This site on the Fe-S metabolism associated domain-containing protein from Tropheryma whipplei poses a mixed chemical problem. Aromatic, aliphatic and proline side chains lie among charged and polar ones, so a binder must cover nonpolar surface without stranding polar groups away from water. The binder is an antibody Fv, and numbering is sequential along each chain. All structures are computed, and every outcome is a prediction from a modelled interface rather than a measurement.

Target: MTSALEKIRDDFIAIPEGERLNLLLYFSDSLPPLPDHASSLVNREVPECQSPLSFLLEVKENRVYIWAYAPKEAPTTRGFASIVVQGIYGETVENALGVPSDFPLTLGLTRLVSPLRLRGMSAFIARVKAML

Starting design: VH: EVQLVESGGGLVQPGGSLRLSCAASEFTFSLALFSWVRQAPGKGLEWVSVIDRMEYPKYADSVKGRFTISRDSSKNTLYLQMNSLRAEDTAVYYCARQELPSGMDYWGQGTLVTVSS VL: DIQMTQPPSPLFASVGDRVTITCRASQSVLKFLAWYQQKPGKAPKLLIYKASSLQSGVPSRFSGSGSETEFTLTISSLQPDDFATYYCQQYRGRRFTFGQGTKVEIK

Folding the sequences together gives this model.
Amino acid sequence: MTSALEKIRDDFIAIPEGERLNLLLYFSDSLPPLPDHASSLVNREVPECQSPLSFLLEVKENRVYIWAYAPKEAPTTRGFASIVVQGIYGETVENALGVPSDFPLTLGLTRLVSPLRLRGMSAFIARVKAML
Amino acid sequence: EVQLVESGGGLVQPGGSLRLSCAASEFTFSLALFSWVRQAPGKGLEWVSVIDRMEYPKYADSVKGRFTISRDSSKNTLYLQMNSLRAEDTAVYYCARQELPSGMDYWGQGTLVTVSS
Amino acid sequence: DIQMTQPPSPLFASVGDRVTITCRASQSVLKFLAWYQQKPGKAPKLLIYKASSLQSGVPSRFSGSGSETEFTLTISSLQPDDFATYYCQQYRGRRFTFGQGTKVEIK
């Protein structure tokens, strides 16, 4: 587990359930762009997601650097992608491997987001960890 | 407790350059955003720039193309390179930290930049 | 950019008054709004974040409300320490803007 992802989980749980989608939209608006050197990295798709999601990843000096793309028309997917990317970026390989693949289920969104979409986000994390 | 200390302010002529630094004492770089916020004498607060842990910067339109924010994670230090300075850039410059999704909860004491011929 | 508008300064008040400061955004900022207090010669101090969340160490007489484009900072019973300038600031996304500030002065 990373300290950034623990903080994000705690923030979601600390607010009323009816406001959690607004926090997810905040992360959607904050998804960082792909890096300038994106063409030198292998683009990896997450086909388990119902909306388009792809990511780029590199490991340097035992640290994970990750970026994601999701279209603006899919704000929920973008929000989850933003959480995962910002929560793992610059973390050690060991800490990133320590992230449970079911982390998306811990955000208190099970009544607000379909199980299929949450499983797609769990698959995203699993694919990230498989590259480490 | 997080401490932020700005340095590098001073007097500079219009068209000149300065580099501001902000040293952070003891905090993790988890979800922190670091901003420069300025305040001209007798005026209100104006956001200048922000950078995140992925080093993705944003700038106010008034400084875009002239100022560059950067950070050195190994030194826990934030920088603002200010080029093509104008009289209207005269202000106290604060660095500030916020941990998403909170506001700016830690501020330095500011460093004065005076742009005058 | 999103414009943030506060009432004109100064706002005159007496100790014990209920003081209300409004802040209007030119477009929705959802709940990503903060309130800061600043005294002369000092850095700003965070009071409220996410429109209504009280920052640790801030007295409970301060409260925030609102969403989208209309926000309010309330001081339920003004104390001598509360004479200061108050700024709202939106932080939806990564391009932030402050209101021009509202100075609370003794009546």

At the start, heavy-chain Met54 lies against target Pro32, Trp67, Val85 and Tyr89, while heavy-chain Leu100 and light-chain Phe32 meet target Tyr26. Salt bridges join heavy-chain Arg53 to target Glu91, and light-chain Lys31 and Arg92 to target Glu19 and Asp29, respectively.

## Round 1: heavy-chain 56 and 100

After heavy-chain Tyr56 to Arg and Leu100 to Tyr, predicted affinity is reduced. The original residues rest on target Pro33 and Tyr26, respectively. The variant cannot be placed reliably on the target, so its contacts are unknown, and neither substitution can be singled out.

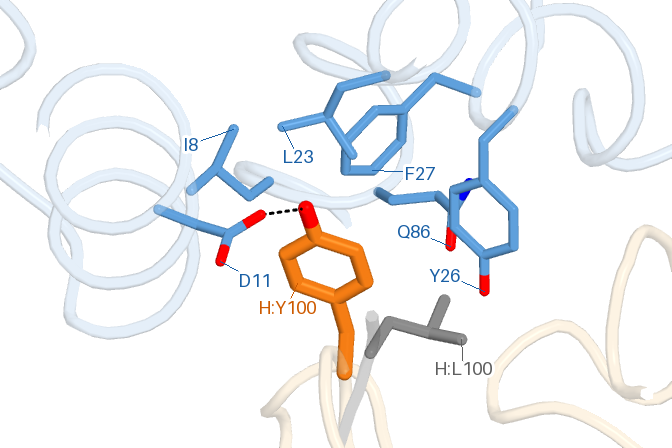
Heavy-chain Leu100 to Tyr, with the old side chain gray, the new one orange and target residues, including Leu23, Tyr26 and Phe27, blue. Each close-up shows one of several predicted models, with close polar atoms joined by dashes; the discussion ignores those that don't recur across predictions.

## Round 2: heavy-chain 56

Against the starting design, heavy-chain Tyr56 to Asp loses heavily on predicted affinity. In CDR-H2, tyrosine lies against target Pro33, and aromatic rings generally pair well with proline. A short, charged carboxylate may suit this loop less well, although the variant yields no dependable model to check.

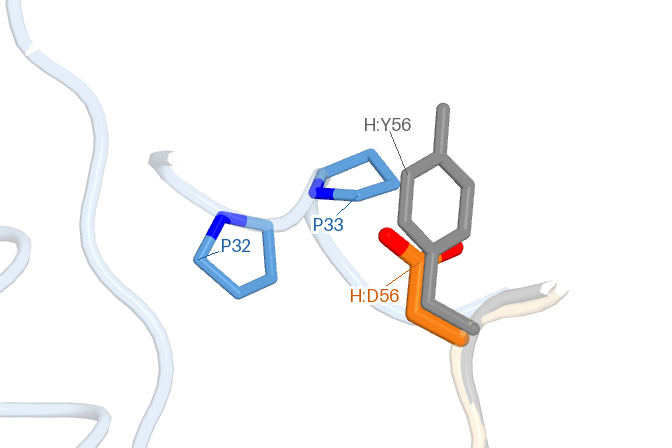
Heavy-chain Tyr56 to Asp beside target Pro32 and Pro33.

## Round 3: heavy-chain 54 and light-chain 94

Heavy-chain Met54 to Ile with light-chain Arg94 to Gly is predicted to be a strongly affinity-reducing change. Flexible methionine fits the nonpolar cluster around target Trp67, and arginine hydrogen-bonds to target Gln86. Branched isoleucine may fit poorly, and glycine has no side chain to donate a bond, but the new pose is uncertain and the effects are inseparable.

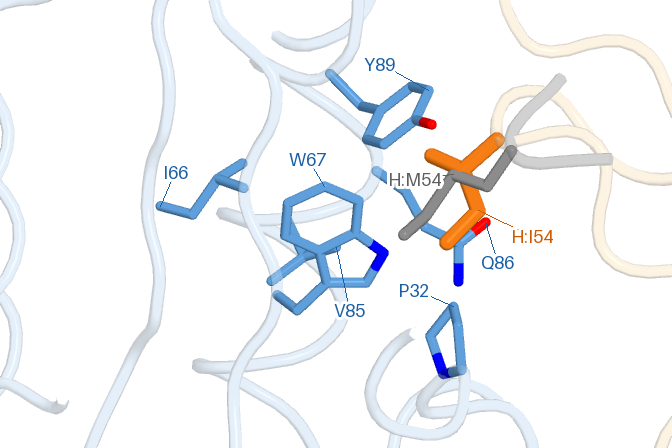
Heavy-chain Met54 to Ile among target Pro32, Trp67, Val85 and Tyr89.

## Round 4: heavy-chain 30 and 53

The variant with heavy-chain Ser30 to Arg and Arg53 to Trp is classed by prediction as strongly affinity-reducing. Serine touches target Ala4, while Arg53 pairs with target Glu91 and hydrogen-bonds to the backbone of target Tyr89. No trustworthy pose emerges; loss of the salt bridge and crowding near Ala4 are both plausible causes. The starting design remains the best design so far.

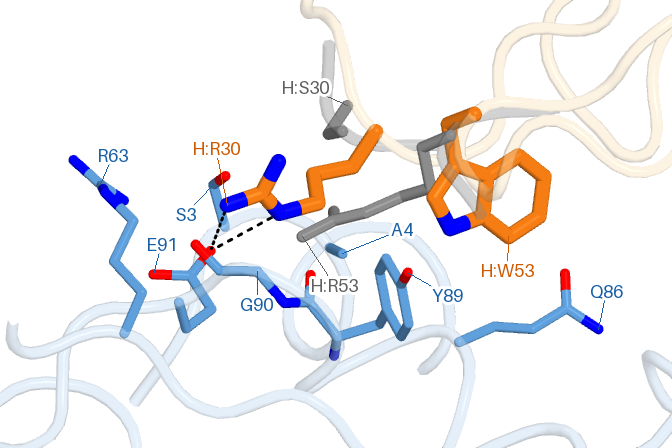
Heavy-chain Ser30 to Arg and Arg53 to Trp near target Ala4, Tyr89 and Glu91.

## Round 5: heavy-chain 29

After heavy-chain Phe29 to Tyr, predicted affinity is greatly improved. This CDR-H1 phenylalanine has no persistent target contact, whereas tyrosine grazes target Ser3 and Lys7. Elsewhere, heavy-chain Pro101 loses contact with target Asp11. The added hydroxyl may suit its polar neighbours or settle the loop, but such light contacts do not explain so large a gain. Tyr29 is carried forward.

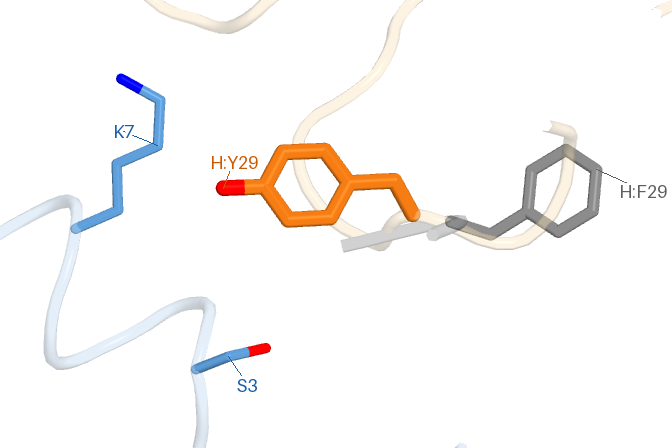
Heavy-chain Phe29 to Tyr beside target Ser3 and Lys7.

## Round 6: light-chain 31

Against the best design so far, light-chain Lys31 to Ile roughly ties on predicted affinity. A salt bridge from CDR-L1 to target Glu19 gives way to faint contact with target Glu19 and Asn22. The bridge apparently adds little, perhaps because pairing the charges scarcely repays their loss of water. Lysine stays.

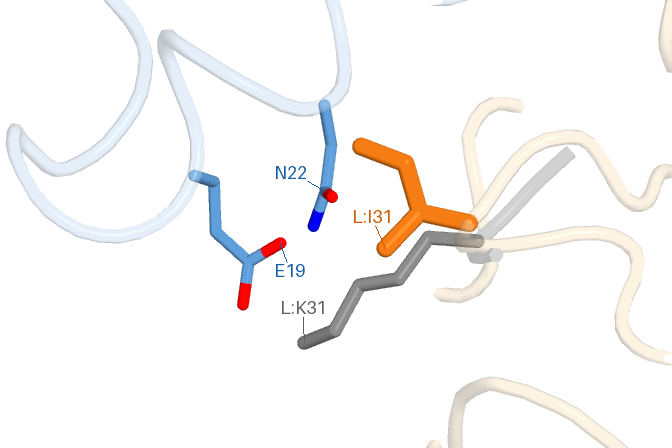
Light-chain Lys31 to Ile near target Glu19 and Asn22.

## Round 7: heavy-chain 52

Heavy-chain Asp52 to Asn is computed to be a strongly affinity-reducing change. Aspartate only brushes target Pro32, and asparagine brushes both Pro32 and Gln86, which leaves the loss unexplained. Because the side chains are similar in size, the charge or hydrogen-bonding pattern of aspartate may help organize CDR-H2. Aspartate is retained.

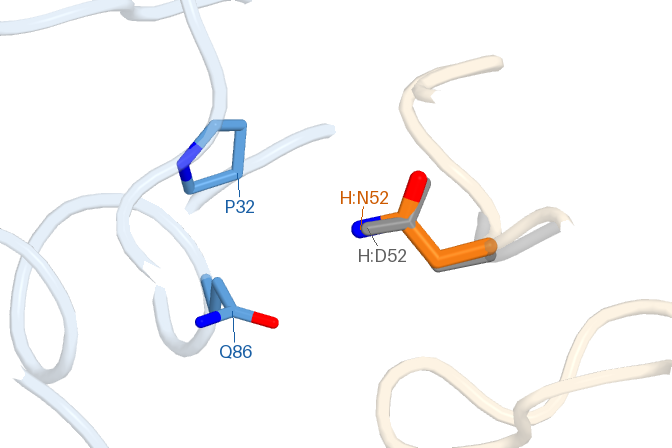
Heavy-chain Asp52 to Asn with target Pro32 and Gln86.

## Round 8: light-chain 30

Light-chain Leu30 to Val is classed by prediction as affinity-reducing. This CDR-L1 position shifts its contact along a target helix, from Leu25 to Asn22. Trading a leucine pair for a shorter side chain against a polar residue probably buries less nonpolar surface. Leucine stays.

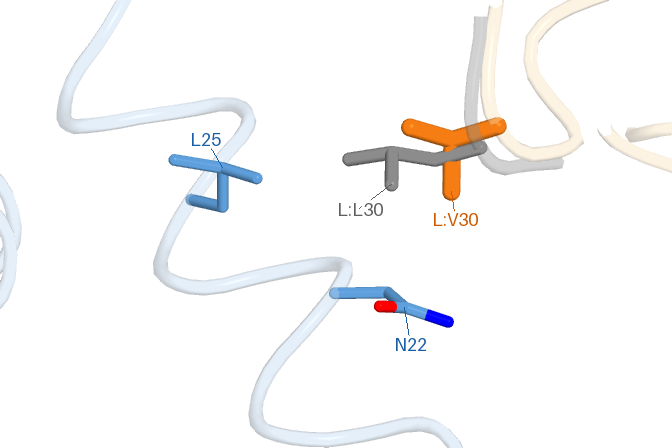
Light-chain Leu30 to Val beside target Asn22 and Leu25.

## Round 9: light-chain 91

After light-chain Tyr91 to Ser, modelled affinity is reduced. The CDR-L3 tyrosine sits against target Tyr26, which serine scarcely reaches. The smaller side chain probably leaves that ring less well covered, and the substitution is dropped.

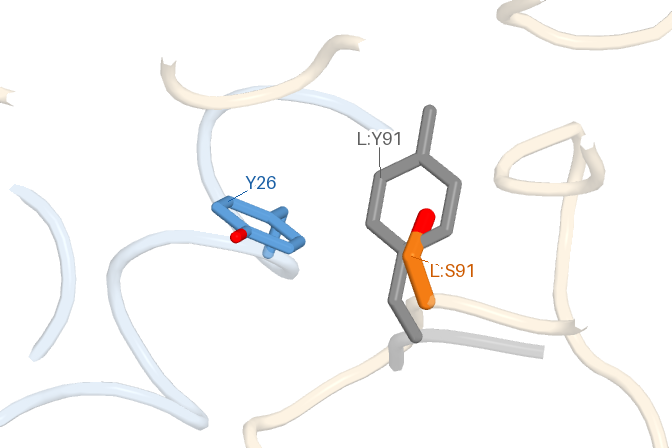
Light-chain Tyr91 to Ser next to target Tyr26.

## Round 10: heavy-chain 100 and light-chain 32

Heavy-chain Leu100 to Val with light-chain Phe32 to Ile loses to the best design so far on predicted affinity. Valine keeps contact with target Tyr26 and adds Phe27; isoleucine keeps target Tyr26 but gives up Asn22. Heavy-chain Pro101 also regains target Asp11. Removing the aromatic ring may outweigh these additions, but neither substitution is isolated, and neither is kept.

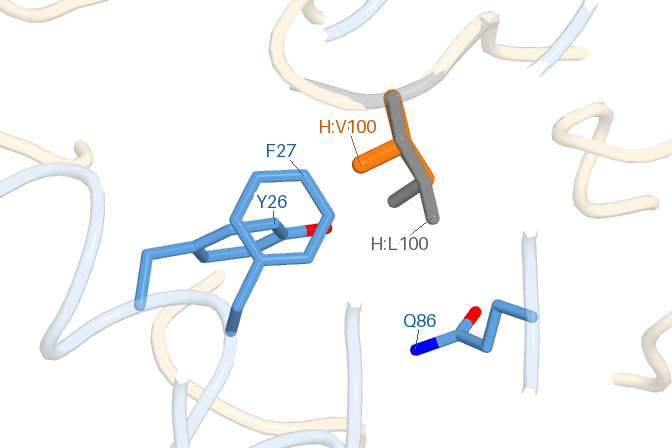
Heavy-chain Leu100 to Val near target Tyr26, Phe27 and Gln86.

## Round 11: light-chain 91

Light-chain Tyr91 to Asn is predicted to be an affinity-reducing change. Like serine, asparagine makes only glancing contact with target Tyr26. Both results suggest that a large ring serves this design better than a small polar group, and tyrosine stays.

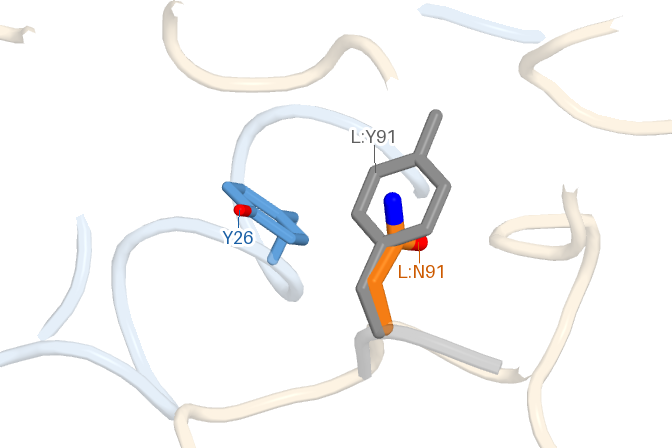
Light-chain Tyr91 to Asn next to target Tyr26.

## Round 12: heavy-chain 100 and 101

The variant with heavy-chain Leu100 to Pro and Pro101 to Ile is classed by prediction as affinity-enhancing. In CDR-H3, position 100 exchanges firm contact with target Tyr26 for light contact with Asp11, Tyr26 and Phe27. Position 101 keeps target Leu23 and trades Tyr26 for Asp11, while light-chain Tyr91 also loses its packing against Tyr26. These contacts do not readily explain the gain; moving the proline may reshape the loop favorably. Both substitutions are carried forward.

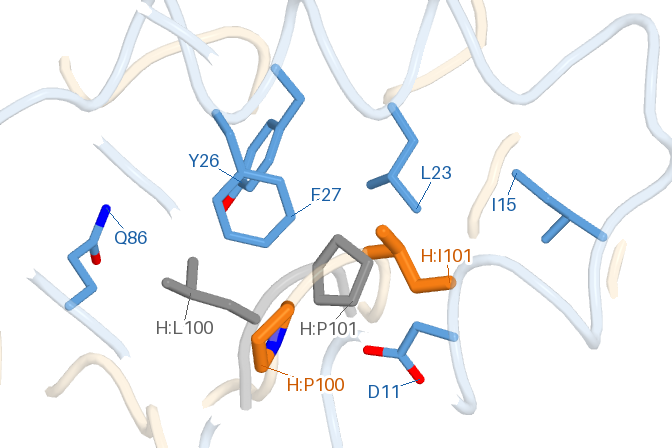
Heavy-chain Leu100 to Pro and Pro101 to Ile among target Asp11, Ile15, Leu23, Tyr26 and Phe27.

## Round 13: heavy-chain 56 and 101

After heavy-chain Tyr56 to Asp and Ile101 to Pro, predicted affinity is reduced. Position 56 still meets target Pro32 and Pro33, and position 101 still meets target Asp11 and Leu23, so the contact partners offer no explanation. Round 2 makes aspartate a likely contributor, although consecutive prolines could also constrain CDR-H3. Neither is kept.

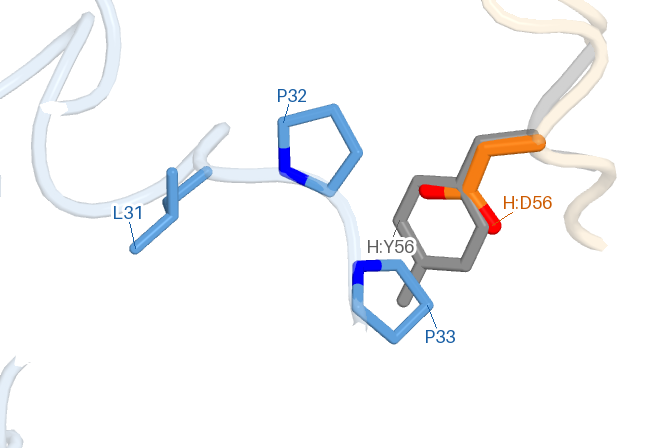
Heavy-chain Tyr56 to Asp beside target Leu31, Pro32 and Pro33.

## Round 14: heavy-chain 100 and light-chain 32

Against the best design so far, heavy-chain Pro100 to Val with light-chain Phe32 to Trp wins on predicted affinity. Valine settles against target Tyr26, which proline only skims. Tryptophan has no lasting target contact, whereas phenylalanine meets Asn22 and Tyr26. Meanwhile, light-chain Arg94 gains packing and a hydrogen bond with target Tyr26, and light-chain Arg92 loses its salt bridge to target Asp29. The benefit may come from this rearrangement around Tyr26, and the pair is carried forward together.

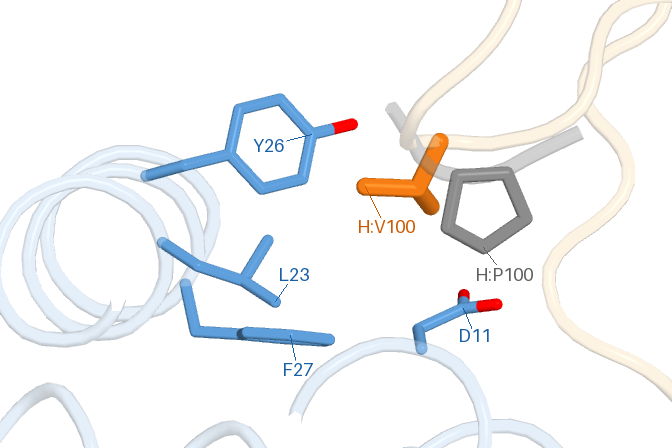
Heavy-chain Pro100 to Val near target Asp11, Leu23, Tyr26 and Phe27.

## Round 15: heavy-chain 99 and 100

Heavy-chain Glu99 to Tyr with Val100 to Leu is computed to be an affinity-reducing change. Tyrosine presses on target Lys7, which glutamate only grazes. Leucine keeps target Tyr26, adding a backbone hydrogen bond to it and contact with Phe27. Light-chain Trp32 now meets target Leu23 and Tyr26, and light-chain Arg92 regains its bridge to target Asp29, but light-chain Arg94 loses both interactions with Tyr26. That loss, or removing a negative charge near Lys7, may outweigh the new contacts. The pair is dropped.

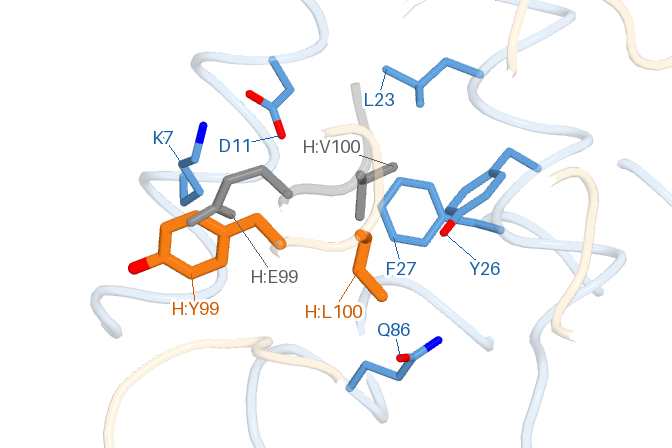
Heavy-chain Glu99 to Tyr and Val100 to Leu with target Lys7, Tyr26 and Phe27.

## Round 16: heavy-chain 31 and 56

The variant with heavy-chain Leu31 to Asn and Tyr56 to Ser is classed by prediction as affinity-reducing. Leucine covers target Ile8 and Phe27; asparagine keeps Ile8, loses Phe27, and contacts Ala4, hydrogen-bonding to its backbone. Tyrosine spans target Leu31, Pro32 and Pro33, but serine reaches only Pro32. Light-chain Lys50 gains contact with target Ile15. Reduced nonpolar coverage at either substituted position could explain the result, and neither substitution is kept.

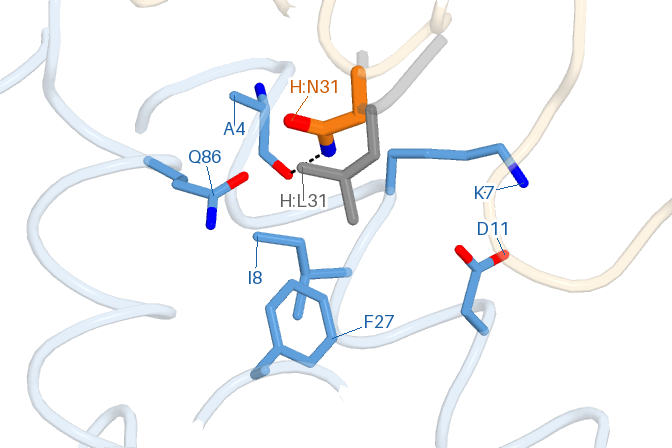
Heavy-chain Leu31 to Asn among target Ala4, Lys7, Ile8 and Phe27.

## The resulting design

The overall best is the round 14 design, with predicted affinity far above that of the start. It carries heavy-chain Phe29 to Tyr, Leu100 to Val and Pro101 to Ile, plus light-chain Phe32 to Trp.

Final design: VH: EVQLVESGGGLVQPGGSLRLSCAASEFTYSLALFSWVRQAPGKGLEWVSVIDRMEYPKYADSVKGRFTISRDSSKNTLYLQMNSLRAEDTAVYYCARQEVISGMDYWGQGTLVTVSS VL: DIQMTQPPSPLFASVGDRVTITCRASQSVLKWLAWYQQKPGKAPKLLIYKASSLQSGVPSRFSGSGSETEFTLTISSLQPDDFATYYCQQYRGRRFTFGQGTKVEIK

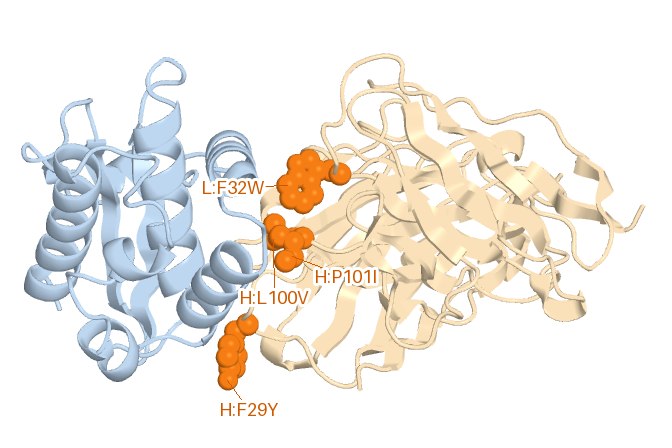
The final complex, with the target pale blue, the binder pale orange and side chains that differ from the start as orange spheres.

## What the target wants from a binder

The predictions favor nonpolar coverage of the target's helices: heavy-chain Leu31 on Ile8 and Phe27, heavy-chain Val100 on Tyr26, and heavy-chain Ile101 on Ile15 and Leu23. Around the target's Pro32 loop, they favor flexible Met54 and aromatic Tyr56 on the heavy chain. Arginines supply the polar links, with heavy-chain Arg53 reaching target Glu91 and the Gln86 and Tyr89 backbones, and light-chain Arg94 reaching target Tyr26 and Gln86. Except for Tyr56, these preferences rest on paired substitutions, as does light-chain Trp32.

Single substitutions favor heavy-chain Tyr29 and Asp52, despite their scant contact, along with light-chain Leu30 and Tyr91. The salt bridge from light-chain Lys31 appears dispensable. The predictions argue against aspartate at heavy-chain 56, asparagine at heavy-chain 52, the shorter valine at light-chain 30 and small polar residues at light-chain 91, and they do not reward added contacts for their own sake.